# Fitting an antibody to a YdhG-like domain

The target is a YdhG-like domain-containing protein from Bacteroidota. The binding site is mostly helical, with adjoining loops and strands, and mixes hydrophobic and charged side chains.

Target sequence: MASEIAELDNYYLKHPEPIQGCLLALKSIILAADKEISHERIYQIPFFCYKGKKLCFLWVNRKKLLLGFVEDKSLFPKIPGVRSKDQFSTMIIDPNADLPLEIILKNLQDGIAKYDRL

Starting antibody Fv: VH: EVKLEESGGGLVQPGGSMKLSCAASGFRDLNLRMDWVRQSPEKGLEWVAEILTESKGYATNYAESVKGRFTISRDDSRSVVYLQMNNLKPEDTGIYYCTGLKFIYWGQGTTLTVSS VL: DIVLTQSPASLAVSLGQRATISCRASESVTSGGFAQLNWFQQKAGQPPKFLIYAASVLRSGVPARFSGSGSGTDFSLIIHPVEEDDTAVYFCQQMDKFPYTFGGGTKLEIK

A model of the two together, with the target as the first chain:
């Protein structure tokens, strides 16, 4: 637990600006959205869980900053050959542009509502 | 485009009642916590009431100054939020705003005047 | 209730200069390292307009000359450079602890 927190903090701090600042702002937005959201290290990247269930994640891949959300698979057509990672949809965040706060908050509330209904 | 529009304000005597409405449009569904905030010259901006989503049991909370007199409710099928206000007092006078998505969206407000 | 005290109550700033507006909370509004403090702008005859989420995150479409900072009990809104369109009252708001509360406002005028 303590070593996971240190590794999680290192994930943010290892990135150069403007990516580092953008990641920290996204962390702030996500954690402030609901008091039941926890910050966890899963697959060696920052995950955010709602009442123990995966809600979203932050991932820097080849200089692209990705914010991924849990998707309702029943709303998407099944595509042959697509692997289990289709459980998440991702959006690319431009660290040099305004953060799409309204879209991010709405997506978080939608994910929370789905889990509350289970 | 998200839009909130309040209605139902007006002049009322102390002890009277009034019901405010907030029509929401531009949402696919009204799956948001909704709040009422009022504004007066004497007290500035005051949070009045919240109503949570269906998934949170439509739970409500009220400012202490209005508890027992005001009732917030919602009809998600019509995308409308209501504020029933009873036993009105002069200190309830102000502009009443409907807000959504953690106070990001605001309507234009509707004015309530409680005066004898 | 958490009291938010804004200072100054009003200020006049020359076009192009820096405006600094302070908000002090009577107790910490930071949970888990993140502040539940927002900033709003209100122009005469209009509803409040959301500017800043969680102390420092600008809403999309808010000009980069606006910035927010702070933690714990002490927060600031900085406008630099100020423009004529910035004439308004600015409010802070906390959402950390029930009941949610607003500051008393700071009136900004451009000379």
């Amino acid at each position: 637990m303590a070593s996971e927190i240190a590794e999680l903090d290192n994930y943010y701090l290892k990135h150069p600006e403007p990516i580092q600042g953008c990641l920290l702002a996204l962390k702030s937005i996500i954690l402030a959205a609901d008091k039941e959201i926890s910050h966890e290290r899963i697959y060696q990247i920052p995950f955010f869980c709602y009442k123990g269930k995966k809600l979203c994640f932050l991932w820097v891949n080849r200089k692209k900053l990705l914010l991924g959300f849990v998707e309702d698979k029943s709303l998407f057509p099944k595509i042959p050959g697509v692997r289990s990672k289709d459980q998440f949809s991702t959006m690319i965040i431009d660290p040099n542009a305004d953060l799409p706060l309204e879209i991010i908050l709405k997506n978080l509330q939608d994910g929370i509502a789905k889990y509350d209904r289970l | 485009e998200v839009k909130l529009e309040e209605s139902g304000g007006g002049l009322v005597q102390p002890g009277g009642s009034m019901k405010l409405s907030c029509a929401a449009s531009g949402f696919r569904d009204l799956n948001l916590r909704m709040d009422w905030v009022r504004q007066s010259p004497e007290k500035g901006l005051e949070w009045v009431a919240e109503i949570l989503t269906e998934s949170k049991g439509y739970a409500t909370n009220y400012a202490e100054s209005v508890k027992g007199r005001f009732t917030i409710s919602r009809d998600d099928s019509r995308s409308v939020v209501y504020l029933q206000m009873n036993n009105l007092k002069p200190e309830d006078t102000g502009i009443y705003y409907c807000t959504g998505l953690k106070f990001i969206y605001w309507g234009q407000g509707t004015t309530l005047t409680v005066s004898s | 209730d958490i009291v938010l005290t804004q200072s100054p109550a009003s200020l006049a700033v020359s076009l192009g200069q820096r405006a600094t507006i302070s908000c002090r909370a009577s107790e910490s509004v930071t949970s888990g390292g993140f502040a539940q403090l927002n900033w709003f702008q209100q122009k005469a005859g209009q509803p409040p307009k959301f500017l800043i989420y969680a102390a420092s995150v600008l809403r999309s479409g808010v000009p980069a000359r606006f910035s927010g900072s702070g933690s714990g009990t002490d927060f600031s809104l900085i406008i630099h450079p100020v423009e004529e369109d910035d004439t308004a009252v600015y409010f802070c708001q906390q959402m950390d602890k029930f009941p949610y509360t607003f500051g008393g406002g700071t009136k900004l005028e451009i000379k």

Numbering runs sequentially along each chain. All structures here are predictions, and each mutation's effect is inferred from them, not measured. Every design modifies the incumbent, the best so far.

## 1. Heavy N31->Q + Y105->F

Problem: Heavy N31 in CDR-H1 grazes target K106, Q109, D110, A113 and R117, while heavy Y105 in CDR-H3 rests on target E102. What do a longer amide and a missing hydroxyl do?

Solution: The pair is expected to hurt. Heavy F105 keeps its packing, but heavy Q31 finds no steady partner, and salt bridges to target K106 and R117 disappear. Either mutation could be responsible.

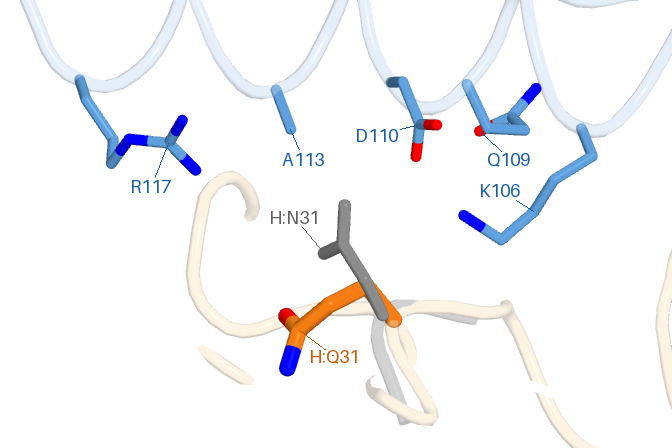
Heavy N31->Q near target K106, D110 and A113, with the old side chain gray, the new one orange and target residues blue. Each close-up shows one of several predicted models, with close polar atoms joined by dashes; the text counts only contacts that most of the models share.

## 2. Light Y53->A

Problem: Light Y53, a framework residue, packs against target I29, A32, L101 and L105 and hydrogen-bonds to the I29 backbone. How does a methyl group compare?

Solution: It is predicted to destabilize the complex greatly, leaving no reliable binding arrangement. Alanine probably cannot cover this hydrophobic patch.

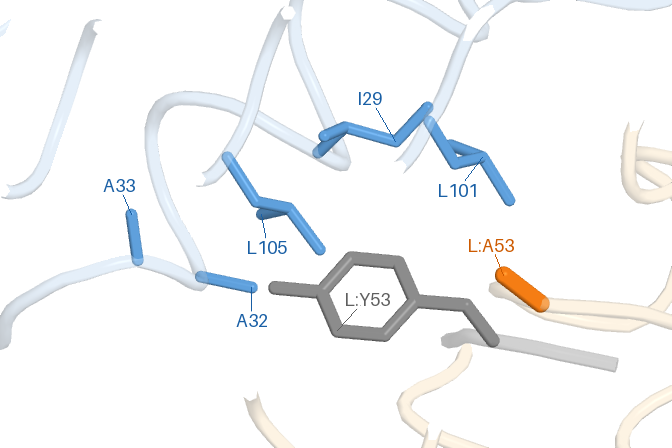
Light Y53->A beside target I29, A32, L101 and L105.

## 3. Heavy S55->W + light Q36->L + light Y53->I

Problem: Heavy S55 in CDR-H2 lies against target A113 and D116, light Q36 in CDR-L1 brushes target A32, and light Y53 covers the hydrophobic patch. What if all become hydrophobic?

Solution: The combination is computed to be highly unfavorable, and its placement is uncertain. Losing the tyrosine ring is a plausible cause, though tryptophan's bulk may also matter.

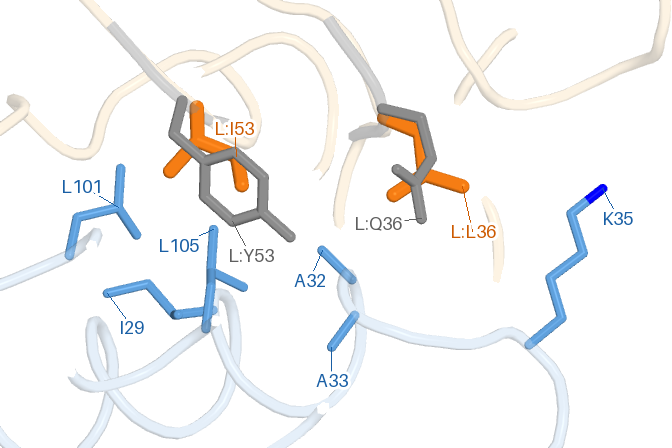
Light Y53->I and Q36->L near target I29, A32, L101 and L105.

## 4. Light F34->Y + Q36->G + D96->F

Problem: Light F34 in CDR-L1 packs on target K27, S28 and L31, light Q36 skims target A32, and light D96 in CDR-L3 makes a backbone hydrogen bond with target K35. How does this trio fare?

Solution: Together they are expected to hurt. Light Y34 shifts from target K27 toward A32, while light G36 and F96 hold no lasting contact. The lost bond to target K35 may contribute.

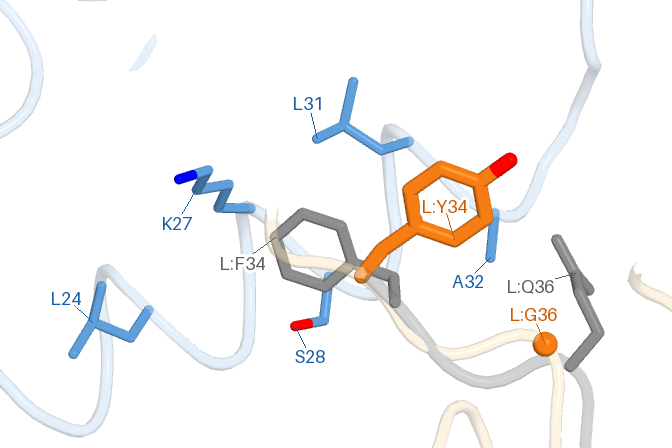
Light F34->Y and Q36->G beside target K27, S28, L31 and A32.

## 5. Light Y53->D

Problem: Light Y53 offers target I29 both packing and a hydrogen bond. What happens with a short, acidic side chain?

Solution: The change is predicted to destabilize the complex severely, and no dependable pose emerges. Burying charge among hydrophobic residues is costly, and aspartate, like alanine and isoleucine, lacks the ring's broad surface.

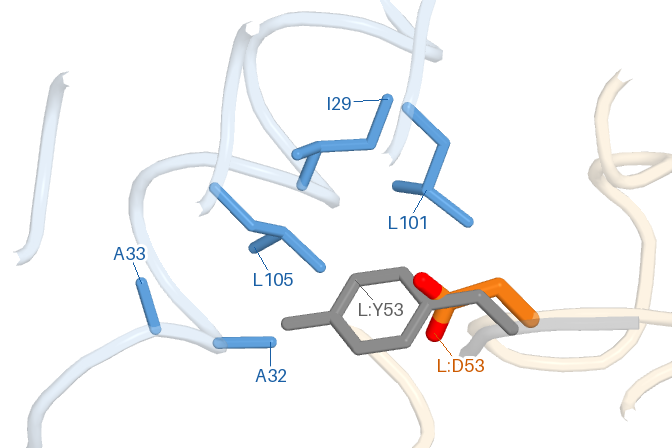
Light Y53->D, laid onto the earlier design's pose, near target I29, A32, L101 and L105.

## 6. Heavy S55->K

Problem: Heavy S55 touches target A113 and D116. How does a long, positive side chain fare here?

Solution: Lysine is expected to hurt badly, and the antibody cannot be placed with confidence. Although target D116 is acidic, R117 next door could repel lysine. Limited room would fit the tryptophan result as well.

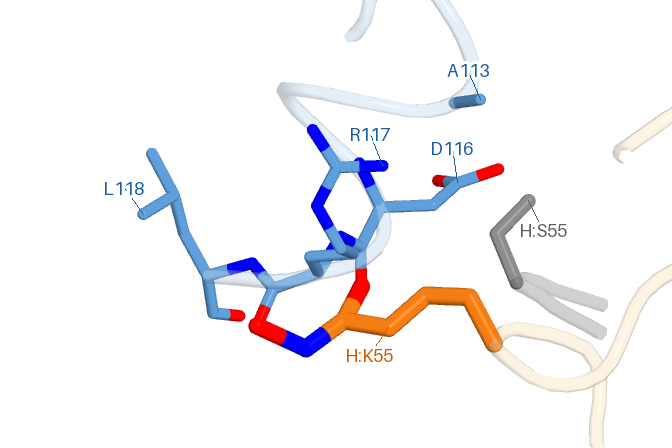
Heavy S55->K beside target A113, D116 and R117.

## 7. Light R59->L

Problem: Light R59 in CDR-L2 forms a salt bridge with target E102. What comes of trading charge for hydrophobicity?

Solution: The trade is computed to be unfavorable. Light L59 packs on target L101, apparently too little to repay the lost bridge, and light Y53 loses touch with target L105.

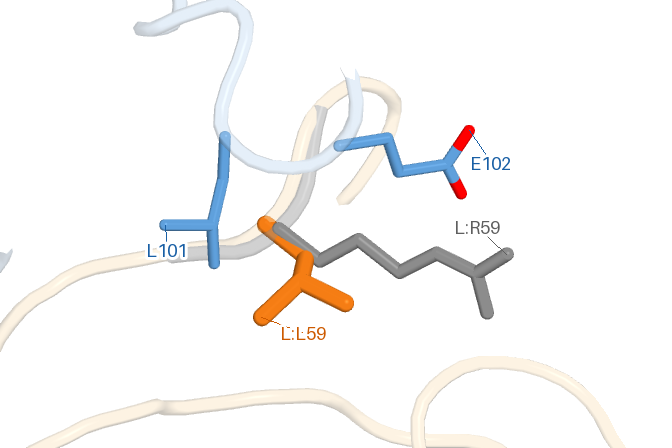
Light R59->L beside target L101 and E102.

## 8. Heavy L101->T + Y105->K

Problem: In CDR-H3, heavy L101 packs on target E102 and L105, and heavy Y105 on target E102. What do more polar side chains do?

Solution: They are predicted to destabilize the complex sharply, with no trustworthy pose. This loop probably needs its packing surface, although neither mutation is tested alone.

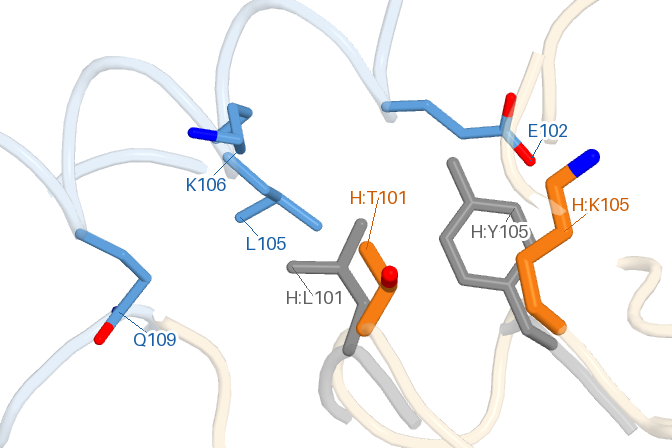
Heavy L101->T and Y105->K near target E102, L105, K106 and Q109.

## 9. Heavy D29->N + light G32->R + light F34->Y

Problem: Heavy D29 in CDR-H1 bridges to target K106 but sits near the like-charged target D110. In CDR-L1, light G32 has no steady partner, and light F34 lies on target K27, S28 and L31. What is the net effect?

Solution: This set is expected to help, and it becomes the incumbent. Light R32 packs on target K35 and hydrogen-bonds to the backbone of target K35 and I37. Light Y34 keeps the ring's packing and adds a hydrogen bond to target K27. Heavy N29 gives up both the bridge and the repulsion. The new bonds may explain the gain, but individual shares are unknown.

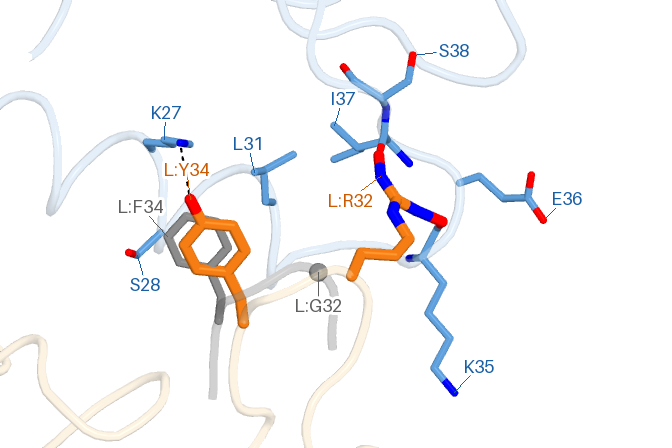
Light F34->Y and G32->R beside target K27, S28, L31, K35 and I37.

## 10. Heavy L52->K + light Q36->L

Problem: Heavy L52 in CDR-H2 makes no steady target contact, and light Q36 now packs on target A32. What follows from adding charge at one and removing polarity at the other?

Solution: The pair is predicted to stabilize the complex, so both are carried forward. Heavy K52 still has no partner, light L36 stays on target A32, and light Y53 loses its hydrogen bond. Leucine may suit alanine better, but the contacts do not clearly explain the gain.

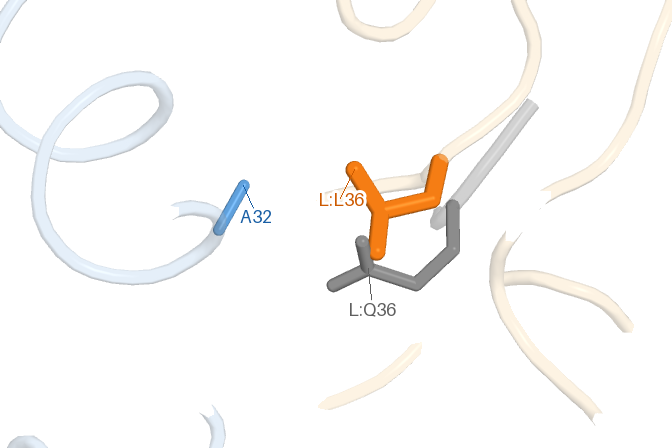
Light Q36->L beside target A32.

## 11. Heavy S55->G

Problem: In the incumbent, heavy S55 rests against target A113 and R117. What if it has no side chain?

Solution: Glycine is computed to be favorable and joins the incumbent. It only brushes target D116 and R117, but heavy R28 gains a hydrogen bond to target N107 and a salt bridge with target D110, despite nearing the positive target K106. Less bulk may let the heavy chain settle, consistent with the lysine and tryptophan designs.

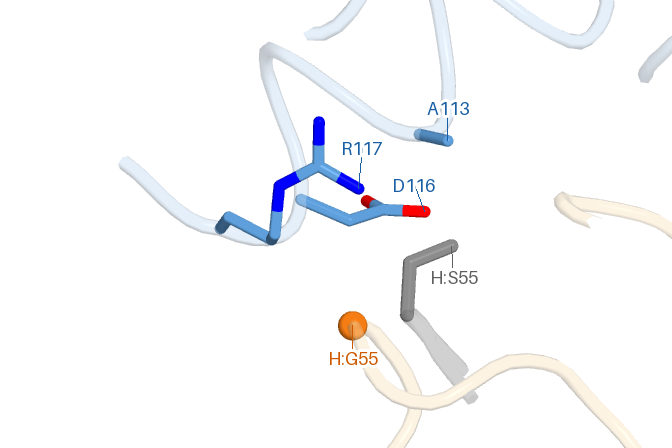
Heavy S55->G beside target A113, D116 and R117.

## 12. Heavy L32->F

Problem: Heavy L32 in CDR-H1 packs on target K106 and Q109. Does an aromatic ring change anything?

Solution: The predicted effect is neutral, so the incumbent stays. Heavy F32 touches the same residues. Heavy N31 gains a hydrogen bond to target D110 while heavy L101 leaves target E102, changes that may cancel.

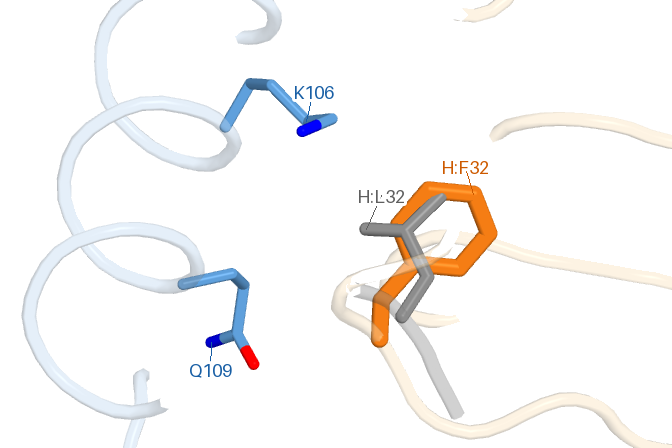
Heavy L32->F beside target K106 and Q109.

## 13. Heavy L32->F + light A35->S + light F98->L

Problem: Heavy L32 contacts target K106 and Q109, whereas light A35 in CDR-L1 and F98 in CDR-L3 have no steady partners. What happens when all three change?

Solution: Little difference is expected, and none is adopted. Heavy F32 packs only on target K106, and the light replacements remain out of steady contact, probably explaining why they add little.

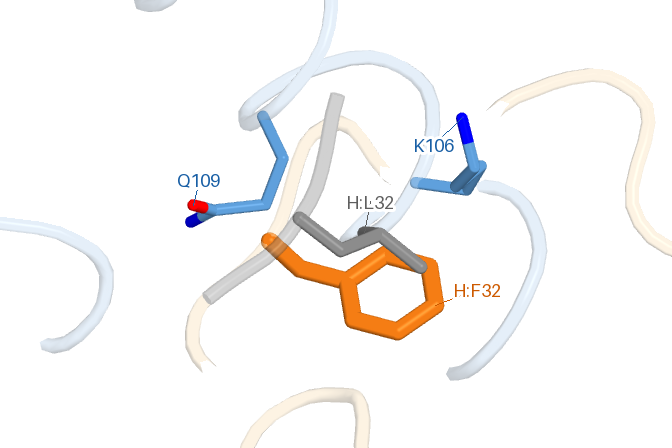
Heavy L32->F near target K106 and Q109.

## 14. Heavy I104->V

Problem: Heavy I104 in CDR-H3 packs on target L101 and E102. What difference does one carbon fewer make?

Solution: Valine is expected to hurt, so the incumbent stands. It keeps target E102 but no longer reaches target L101, and heavy R28 and N29 lose hydrogen bonds. The extra carbon may help seat the heavy chain.

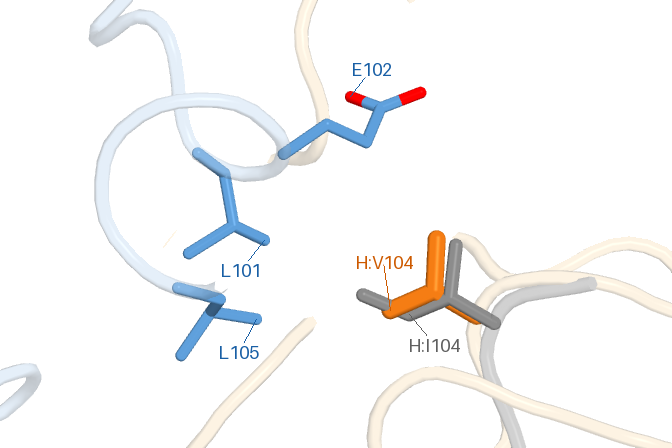
Heavy I104->V beside target L101, E102 and L105.

## What this target wants

The best is design 11, carrying heavy D29->N + L52->K + S55->G and light G32->R + F34->Y + Q36->L. Its modelled interface is confident, and it is predicted to bind far better than the start.

Final sequence: VH: EVKLEESGGGLVQPGGSMKLSCAASGFRNLNLRMDWVRQSPEKGLEWVAEIKTEGKGYATNYAESVKGRFTISRDDSRSVVYLQMNNLKPEDTGIYYCTGLKFIYWGQGTTLTVSS VL: DIVLTQSPASLAVSLGQRATISCRASESVTSRGYALLNWFQQKAGQPPKFLIYAASVLRSGVPARFSGSGSGTDFSLIIHPVEEDDTAVYFCQQMDKFPYTFGGGTKLEIK

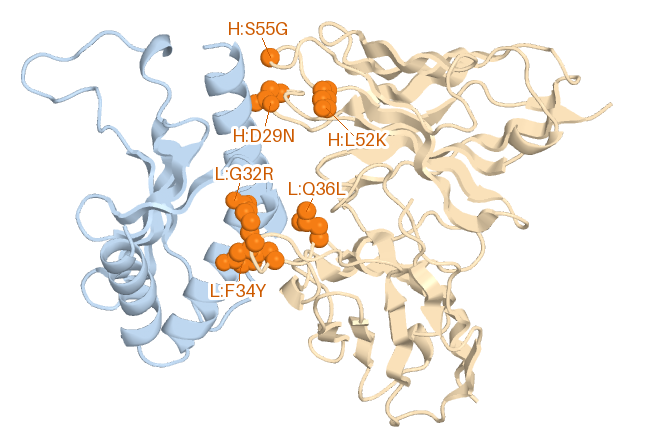
The final complex, with the target pale blue, the binder pale orange and side chains that differ from the start as orange spheres.

The predictions favor broad coverage of target I29, A32, L101 and L105, supplied by tyrosine at light 53, with isoleucine at heavy 104 and probably leucine at heavy 101 alongside. Heavy 32 tolerates leucine or phenylalanine, while heavy 55 does best as glycine.

Around that core, they favor arginine at light 59 for target E102. The final model also pairs heavy R28 and N29 with target D110, heavy K56 with target D116, and light D96 with target K35. Light R32, Y34 and L36 engage the stretch from target K27 to I37, though each is supported only in combination.

The predictions argue against small or charged residues at light 53, bulk at heavy 55, shortening heavy 104, and exchanging the light 59 salt bridge for hydrophobic contact.